The starting design is an antibody Fv modelled against a plasmid stabilization system protein from Marinomonas. Nothing here has been assayed: all structures and effects on binding are a model's predictions.

Target sequence: MGSTAYGAECSDKKSMEVADEYSQALMNGEVFKRAKVLKRHHPSKRKEVASYIKAGDLYYTIYTLVSNDCVAHMIKRTKGRY

Starting design: VH: QVQLVQSGAEVKKPGSSVKVSCKASGGIFSSYMISWVRQAPGQGLEWMGWIIVASDNTNYAQKFQGRVIITADESSNTAYMELNSLKSEDTAVYYCAKSPLTFSAGSGGHLDGWLDIWGQGTMVTVSS VL: DIVLTQTPLSLPVSLGDQASISCRSSQSLLHSNGNTYLHWYLQKPGQSPKLLIYKVSNRYSGVPDRFSGSGSGTDFTLKISRVEAEDLGVYFCSQNLYGAPETFGAGTKLELK

Modelled complex:
């Protein structure tokens, strides 16, 4: 059971998991710090999640929006930092 | 709504280079994968390569490796495709297209990559 | 590279006919994640290609329900239940199983008899 039911909320745990998987694939990188749910939207039940990705020698924060059916997409990315 | 607008038609001599632009409006450019696909007159579609804007990660079709350079400029929301050492066989309409890079649970890290929005095309004619 | 073979290359129809277009892949397009990465595009005369169907059977937003996709593994079909004039053009299947390289079938031209 990977996804929440139709009309249900994507749990914080699952939202962080899909955000991290998305962000690793997007950046071809690895998580270096636990993701964090930053904001919960109502009534849509969307969540903003920060993922922390090392890609090459640089460290990024990837901000995603996770839908109530656990679909993630990027809304913002920081510049890479050493 | 997302639009991709390409630079105008070009006429080039063999051995020269062309650089086609693809300006995005709407949406979040840094979240896109931009693909380049060409179509010779009367022929089918041929994938040239793509760029993931957020990471500058590129992938090129083997046929074009060494001749094609795909770049993106986040400050102008514009992707570019440069094709070097042009030959008459490179006469084609060049399209940019974007993928909706999303991720759903259970996809195993495979980003969604079908081409949902296309530019209008840029005719490049290579003749002496 | 994964080769996609479309048949027929030309499909003459009358308006209101059902049309069926085949795409065969040189290897399975089933990913280990359970998805099959086969897509369909329509290019109308003088226009850019437009997405119709993604992942075998999912209609893209705004695509009429007279379009349906089916198949699995290596064999795929696009059907149009009642052809309308706006459906005329060239249909391409494509795949992105490994993300790269992407490949396209040669196209099927749907045209009036």

Residues of the binder's heavy and light chains carry the prefixes H: and L:, and target residues have none. Numbering runs sequentially along each chain.

The heavy chain lies across a target helix (V18 to M27) and strand (C70 to R77). In CDR-H1, H:I28 rests on I75 and H:S31 on M74. In CDR-H2, H:A54 packs against L26 and M74 while its backbone hydrogen-bonds to R77, and H:S55 touches M27 and hydrogen-bonds to the L26 backbone. Framework residue H:E74 forms a salt bridge with R77. In CDR-H3, H:F103 covers V18, E21 and Y22 and pairs backbones with A72, while H:L111 lies against Y22 and A25.

This design is the first lead, and each variant is built on the lead of the moment.

## Variant 1: H:M33Q

Does H:M33Q make the binder grip the target more tightly?

Prediction: Yes, it binds more tightly. The mutation swaps a hydrophobic CDR-H1 side chain for a polar one of similar length. Neither keeps steady contact with the target, so contacts do not explain the gain. This variant becomes the current lead.

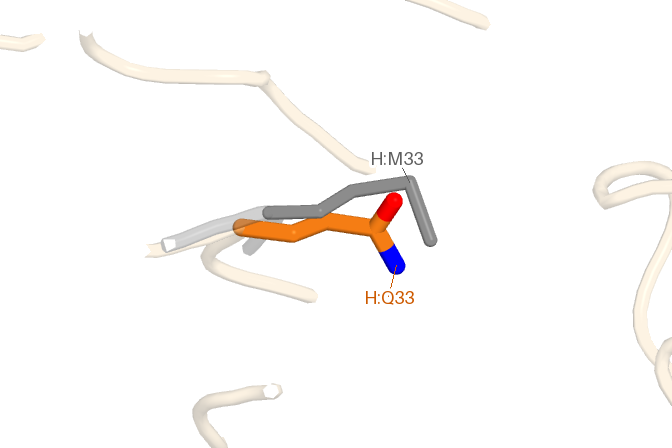
Close-up of H:M33Q with the old side chain gray and the new one orange; target residues, blue in these close-ups, are too distant to appear here. Dashes in these pictures mark polar contacts in a single prediction; some don't hold up in repeat predictions, and the text doesn't count them.

## Variant 2: H:I28T and H:Q33T

Should H:I28T with H:Q33T bind worse than the current lead?

Prediction: Yes, far worse. Before these CDR-H1 mutations, H:I28 packs on I75 and H:Q33 has no lasting contact; afterward, the binder cannot be placed reliably. Shorter, more polar threonine may cover I75 poorly, but either mutation could be responsible. Both are dropped.

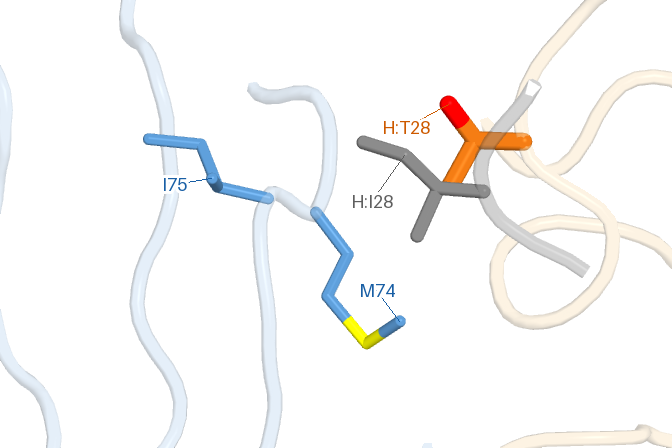
H:I28T beside target residues M74 and I75.

## Variant 3: H:S104N

Does H:S104N disrupt association with the target?

Prediction: No, association is about the same. In CDR-H3, serine only grazes C70 and V71. The larger asparagine packs against V71, but H:A54 loses its contact with M74, so the changes may offset each other. The lead keeps serine.

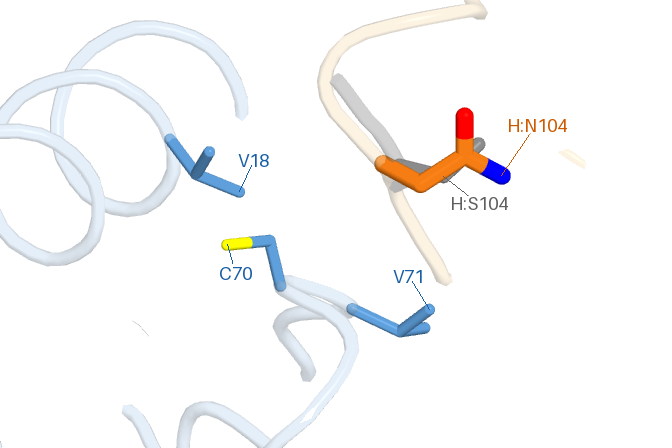
H:S104N with target residues V18, C70 and V71.

## Variant 4: H:P100L

What happens to affinity when H:P100L is introduced?

Prediction: Affinity rises sharply. This CDR-H3 proline makes no steady target contact, whereas leucine packs against H73 on the strand. A branched hydrophobic side chain plausibly reaches histidine surface that proline's compact ring cannot, and removing the ring may also relax the loop. H:P100L joins H:M33Q in the lead.

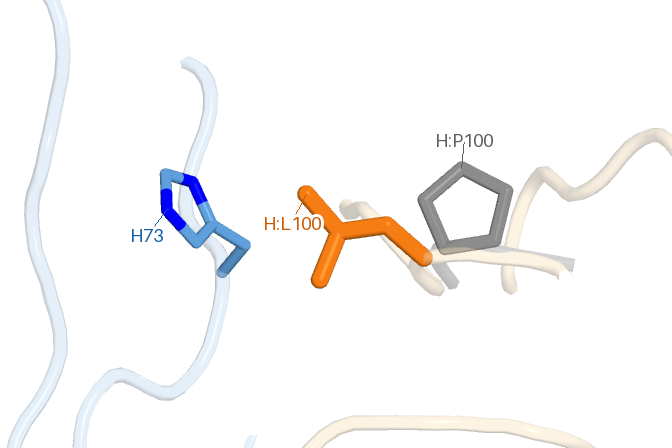
H:P100L next to target residue H73.

## Variant 5: H:L111G

Is the H:L111G variant a weaker or stronger partner?

Prediction: Much weaker, it appears. The CDR-H3 leucine lies against Y22 and A25, and with glycine there the model finds no dependable binding position. Removing the side chain probably uncovers this nonpolar patch of helix and may loosen the loop. Leucine stays.

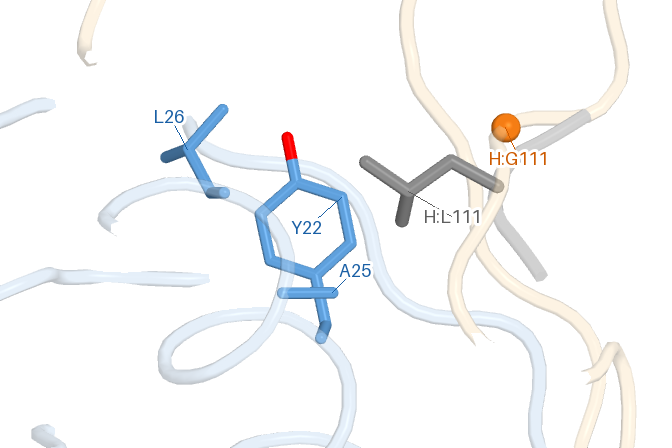
H:L111G with target residues Y22, A25 and L26.

## Variant 6: H:N57R and H:T102S

Does pairing H:N57R with H:T102S give tighter binding?

Prediction: No, binding is essentially unchanged. In CDR-H2, H:N57 has no stable contact, while the longer arginine hydrogen-bonds to the backbones of A25 and L26 and packs on N28. In CDR-H3, serine brushes Y22, V71, A72 and H73 just as threonine does. The new contacts bring no clear net benefit, and the pair is set aside.

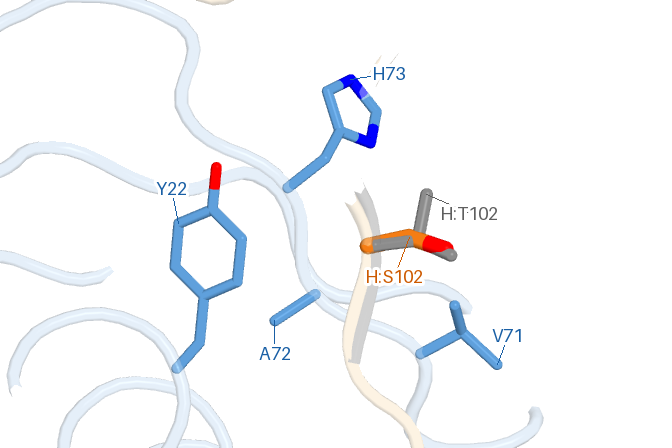
H:T102S among target residues Y22, V71, A72 and H73.

## Variant 7: H:L111P and L:N35W

Should we expect worse binding from H:L111P with L:N35W?

Prediction: Yes, much worse than the lead. H:L111 originally packs on Y22 and A25, while L:N35 in CDR-L1 has no steady contact. The mutated complex has no trustworthy arrangement. Losing leucine is a likely cause, given the glycine result, although the bulky tryptophan may contribute. Neither is kept.

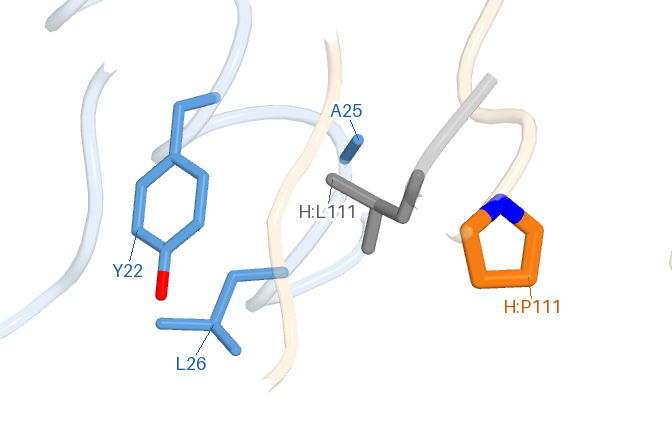
H:L111P with target residues Y22, A25 and L26.

## Variant 8: H:S30F

Does H:S30F interfere with association?

Prediction: Yes, association is severely disrupted. The CDR-H1 serine just skims M74, whereas phenylalanine packs on M74 and R77. Added contact need not help: the ring might crowd an area where H:A54 and H:E74 already engage R77, though their contacts persist. Serine remains.

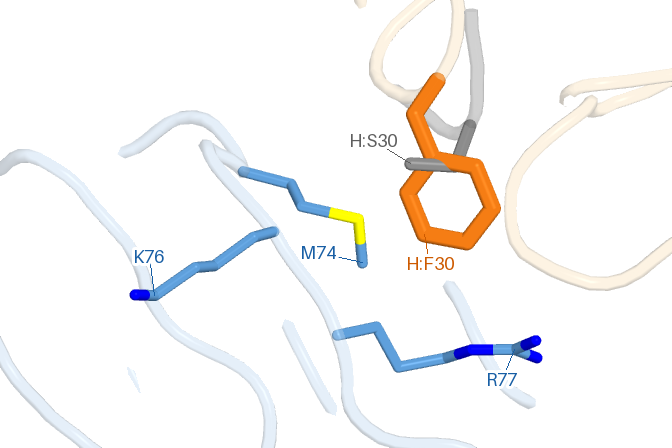
H:S30F near target residues M74, K76 and R77.

## Variant 9: H:N57R and H:F103M

How does affinity respond to H:N57R together with H:F103M?

Prediction: Affinity rises greatly. Arginine adds a hydrogen bond to the A25 backbone, which asparagine lacks. Methionine retains phenylalanine's packing on E21 and Y22 and its backbone bond with A72, but gives up V18. H:A105 now packs on V18 and C70 and pairs backbones with C70.

Flexible methionine may let CDR-H3 settle closer along the strand. However, neither mutation is tested alone, so the credit belongs to the pair. Both enter the lead.

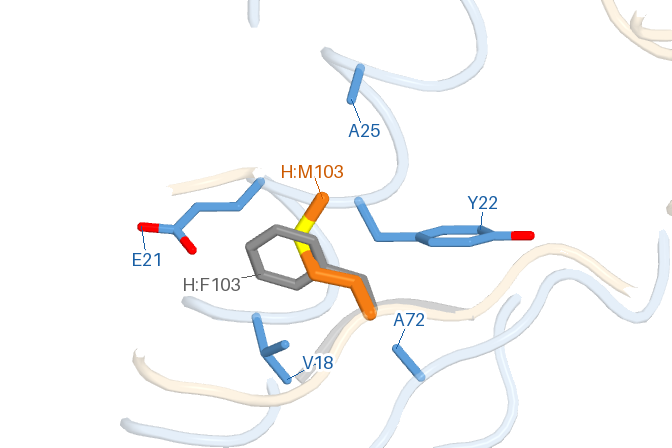
H:F103M with target residues V18, E21, Y22, A25 and A72.

## Variant 10: H:L100I

Does H:L100I make a weaker or a stronger partner?

Prediction: Apparently neither. Isoleucine packs on H73 as leucine does, suggesting that either branched shape suits this spot. Elsewhere, the H:G109 backbone gains a hydrogen bond to E21, and H:A105 stops packing on C70. The lead retains leucine.

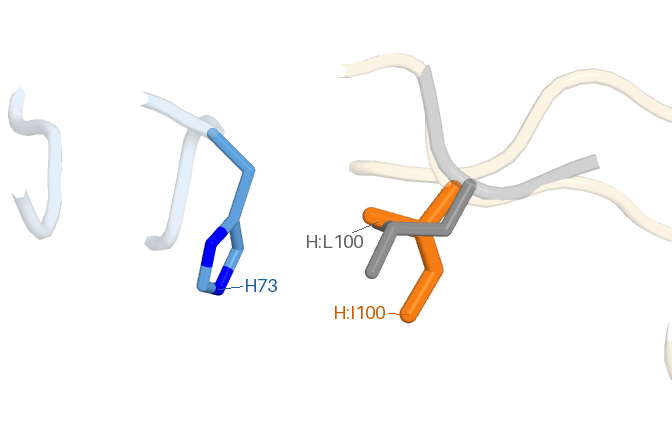
H:L100I next to target residue H73.

## Variant 11: H:I28L

Does the H:I28L variant bind more tightly than the lead?

Prediction: No, binding hardly changes. Leucine preserves isoleucine's contact with I75 and also reaches M74. These similarly sized hydrophobic residues seem to serve this part of the strand equally well. Isoleucine stays.

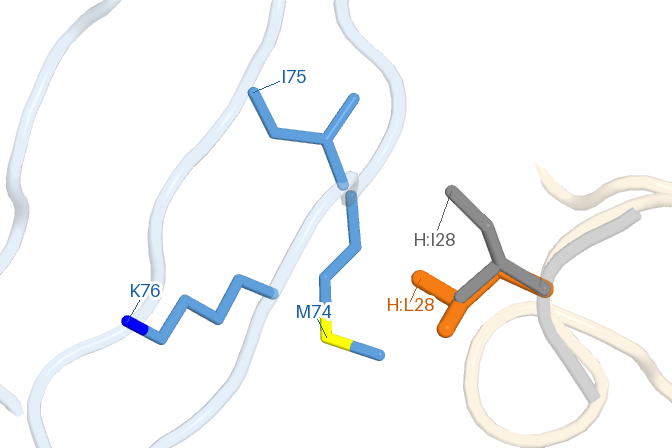
H:I28L with target residues M74, I75 and K76.

## Variant 12: H:R57K

Should H:R57K bind worse than the current lead?

Prediction: No, about the same. Lysine keeps the positive charge but loses arginine's hydrogen bond to the A25 backbone, with no steady contact replacing it. That bond therefore seems dispensable, which hints that H:F103M matters more in the earlier pair. Arginine is retained.

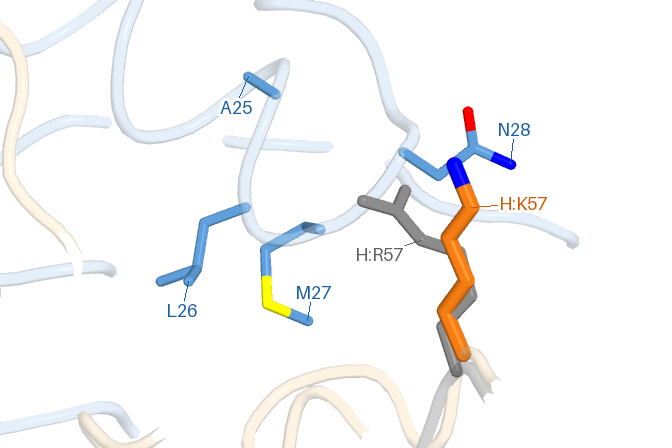
H:R57K near target residues A25, L26, M27 and N28.

## Variant 13: H:L101W

Does H:L101W disrupt association?

Prediction: Yes, association is weakened. Both residues hydrogen-bond to Y22 through their CDR-H3 backbone, so contacts do not account for the loss. Tryptophan adds no packing, and its bulk may be awkward for the loop. The mutation is dropped.

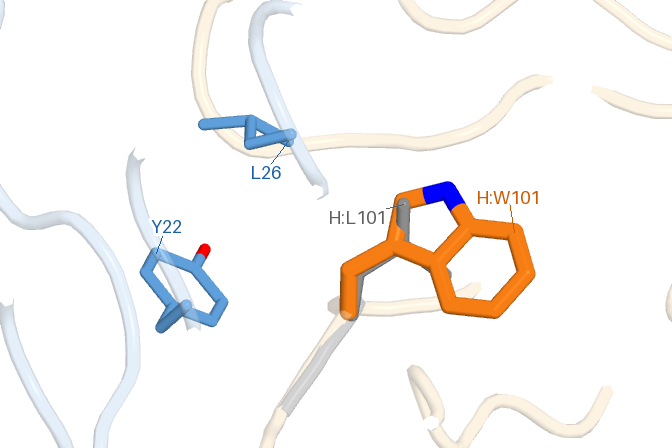
H:L101W with target residues Y22 and L26.

## Variant 14: H:I52L

What does H:I52L do to affinity?

Prediction: Affinity holds steady. Both isomers make only glancing contact with L26 from CDR-H2, which may explain the tolerance. H:T102 gains packing on V71 without evident benefit. The lead is unchanged.

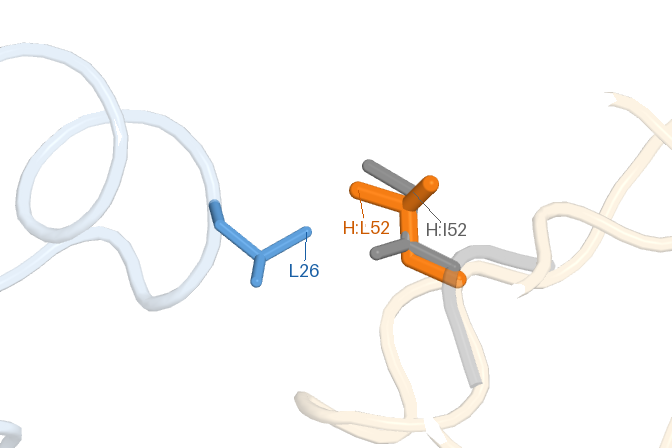
H:I52L beside target residue L26.

## Variant 15: H:T102Y and H:M103I

Is the variant carrying H:T102Y and H:M103I a weaker or stronger partner?

Prediction: Far weaker, it appears. Tyrosine packs on V71 and H73, which threonine only brushes, and isoleucine preserves methionine's contacts with E21, Y22 and A72. However, H:A105 no longer packs on V18 or C70. The large ring, the stiffer isoleucine or both may shift the loop. Neither is carried forward.

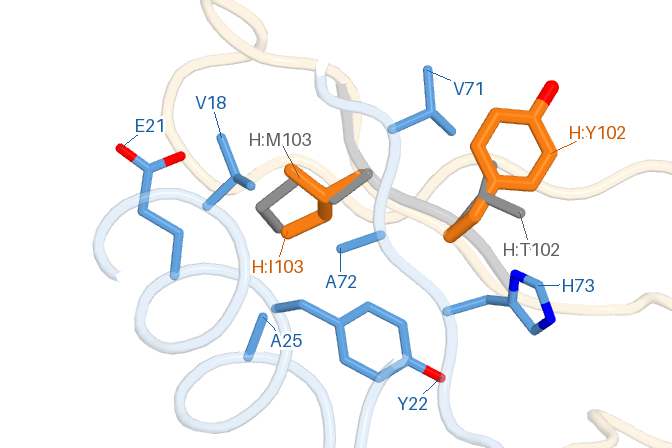
H:T102Y and H:M103I with target residues V18, E21, Y22, A25, V71, A72 and H73.

## What the target favors

The best design is variant 9, carrying H:M33Q, H:N57R, H:P100L and H:F103M. It is predicted to bind far better than the start, with a confidently modelled interface.

Final design: VH: QVQLVQSGAEVKKPGSSVKVSCKASGGIFSSYQISWVRQAPGQGLEWMGWIIVASDRTNYAQKFQGRVIITADESSNTAYMELNSLKSEDTAVYYCAKSLLTMSAGSGGHLDGWLDIWGQGTMVTVSS VL: DIVLTQTPLSLPVSLGDQASISCRSSQSLLHSNGNTYLHWYLQKPGQSPKLLIYKVSNRYSGVPDRFSGSGSGTDFTLKISRVEAEDLGVYFCSQNLYGAPETFGAGTKLELK

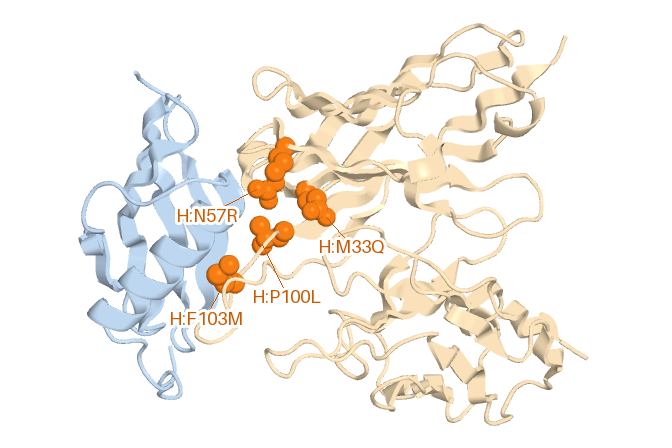
The final complex, with the target pale blue, the binder pale orange and side chains that differ from the start as orange spheres.

The predictions favor a CDR-H3 that joins hydrophobic packing to backbone pairing with C70 and A72. That means leucine or isoleucine at H:100 against H73, leucine at H:111 against Y22 and A25, and methionine at H:103 against E21 and Y22, with H:A105 lying on V18 and C70. Methionine is supported only alongside H:R57, which lysine can replace.

In CDR-H1, isoleucine or leucine at H:28 covers I75, and glutamine is preferred to methionine at H:33 for reasons unclear. H:S31, H:A54, H:S55 and H:E74 also contact the target in the final design, though no variant tests them.

The predictions argue against stripping the side chain from H:111, against phenylalanine at H:30 or tryptophan at H:101, and against combining H:T102Y with H:M103I. Moderately sized hydrophobic side chains appear to suit this surface better than added aromatic bulk.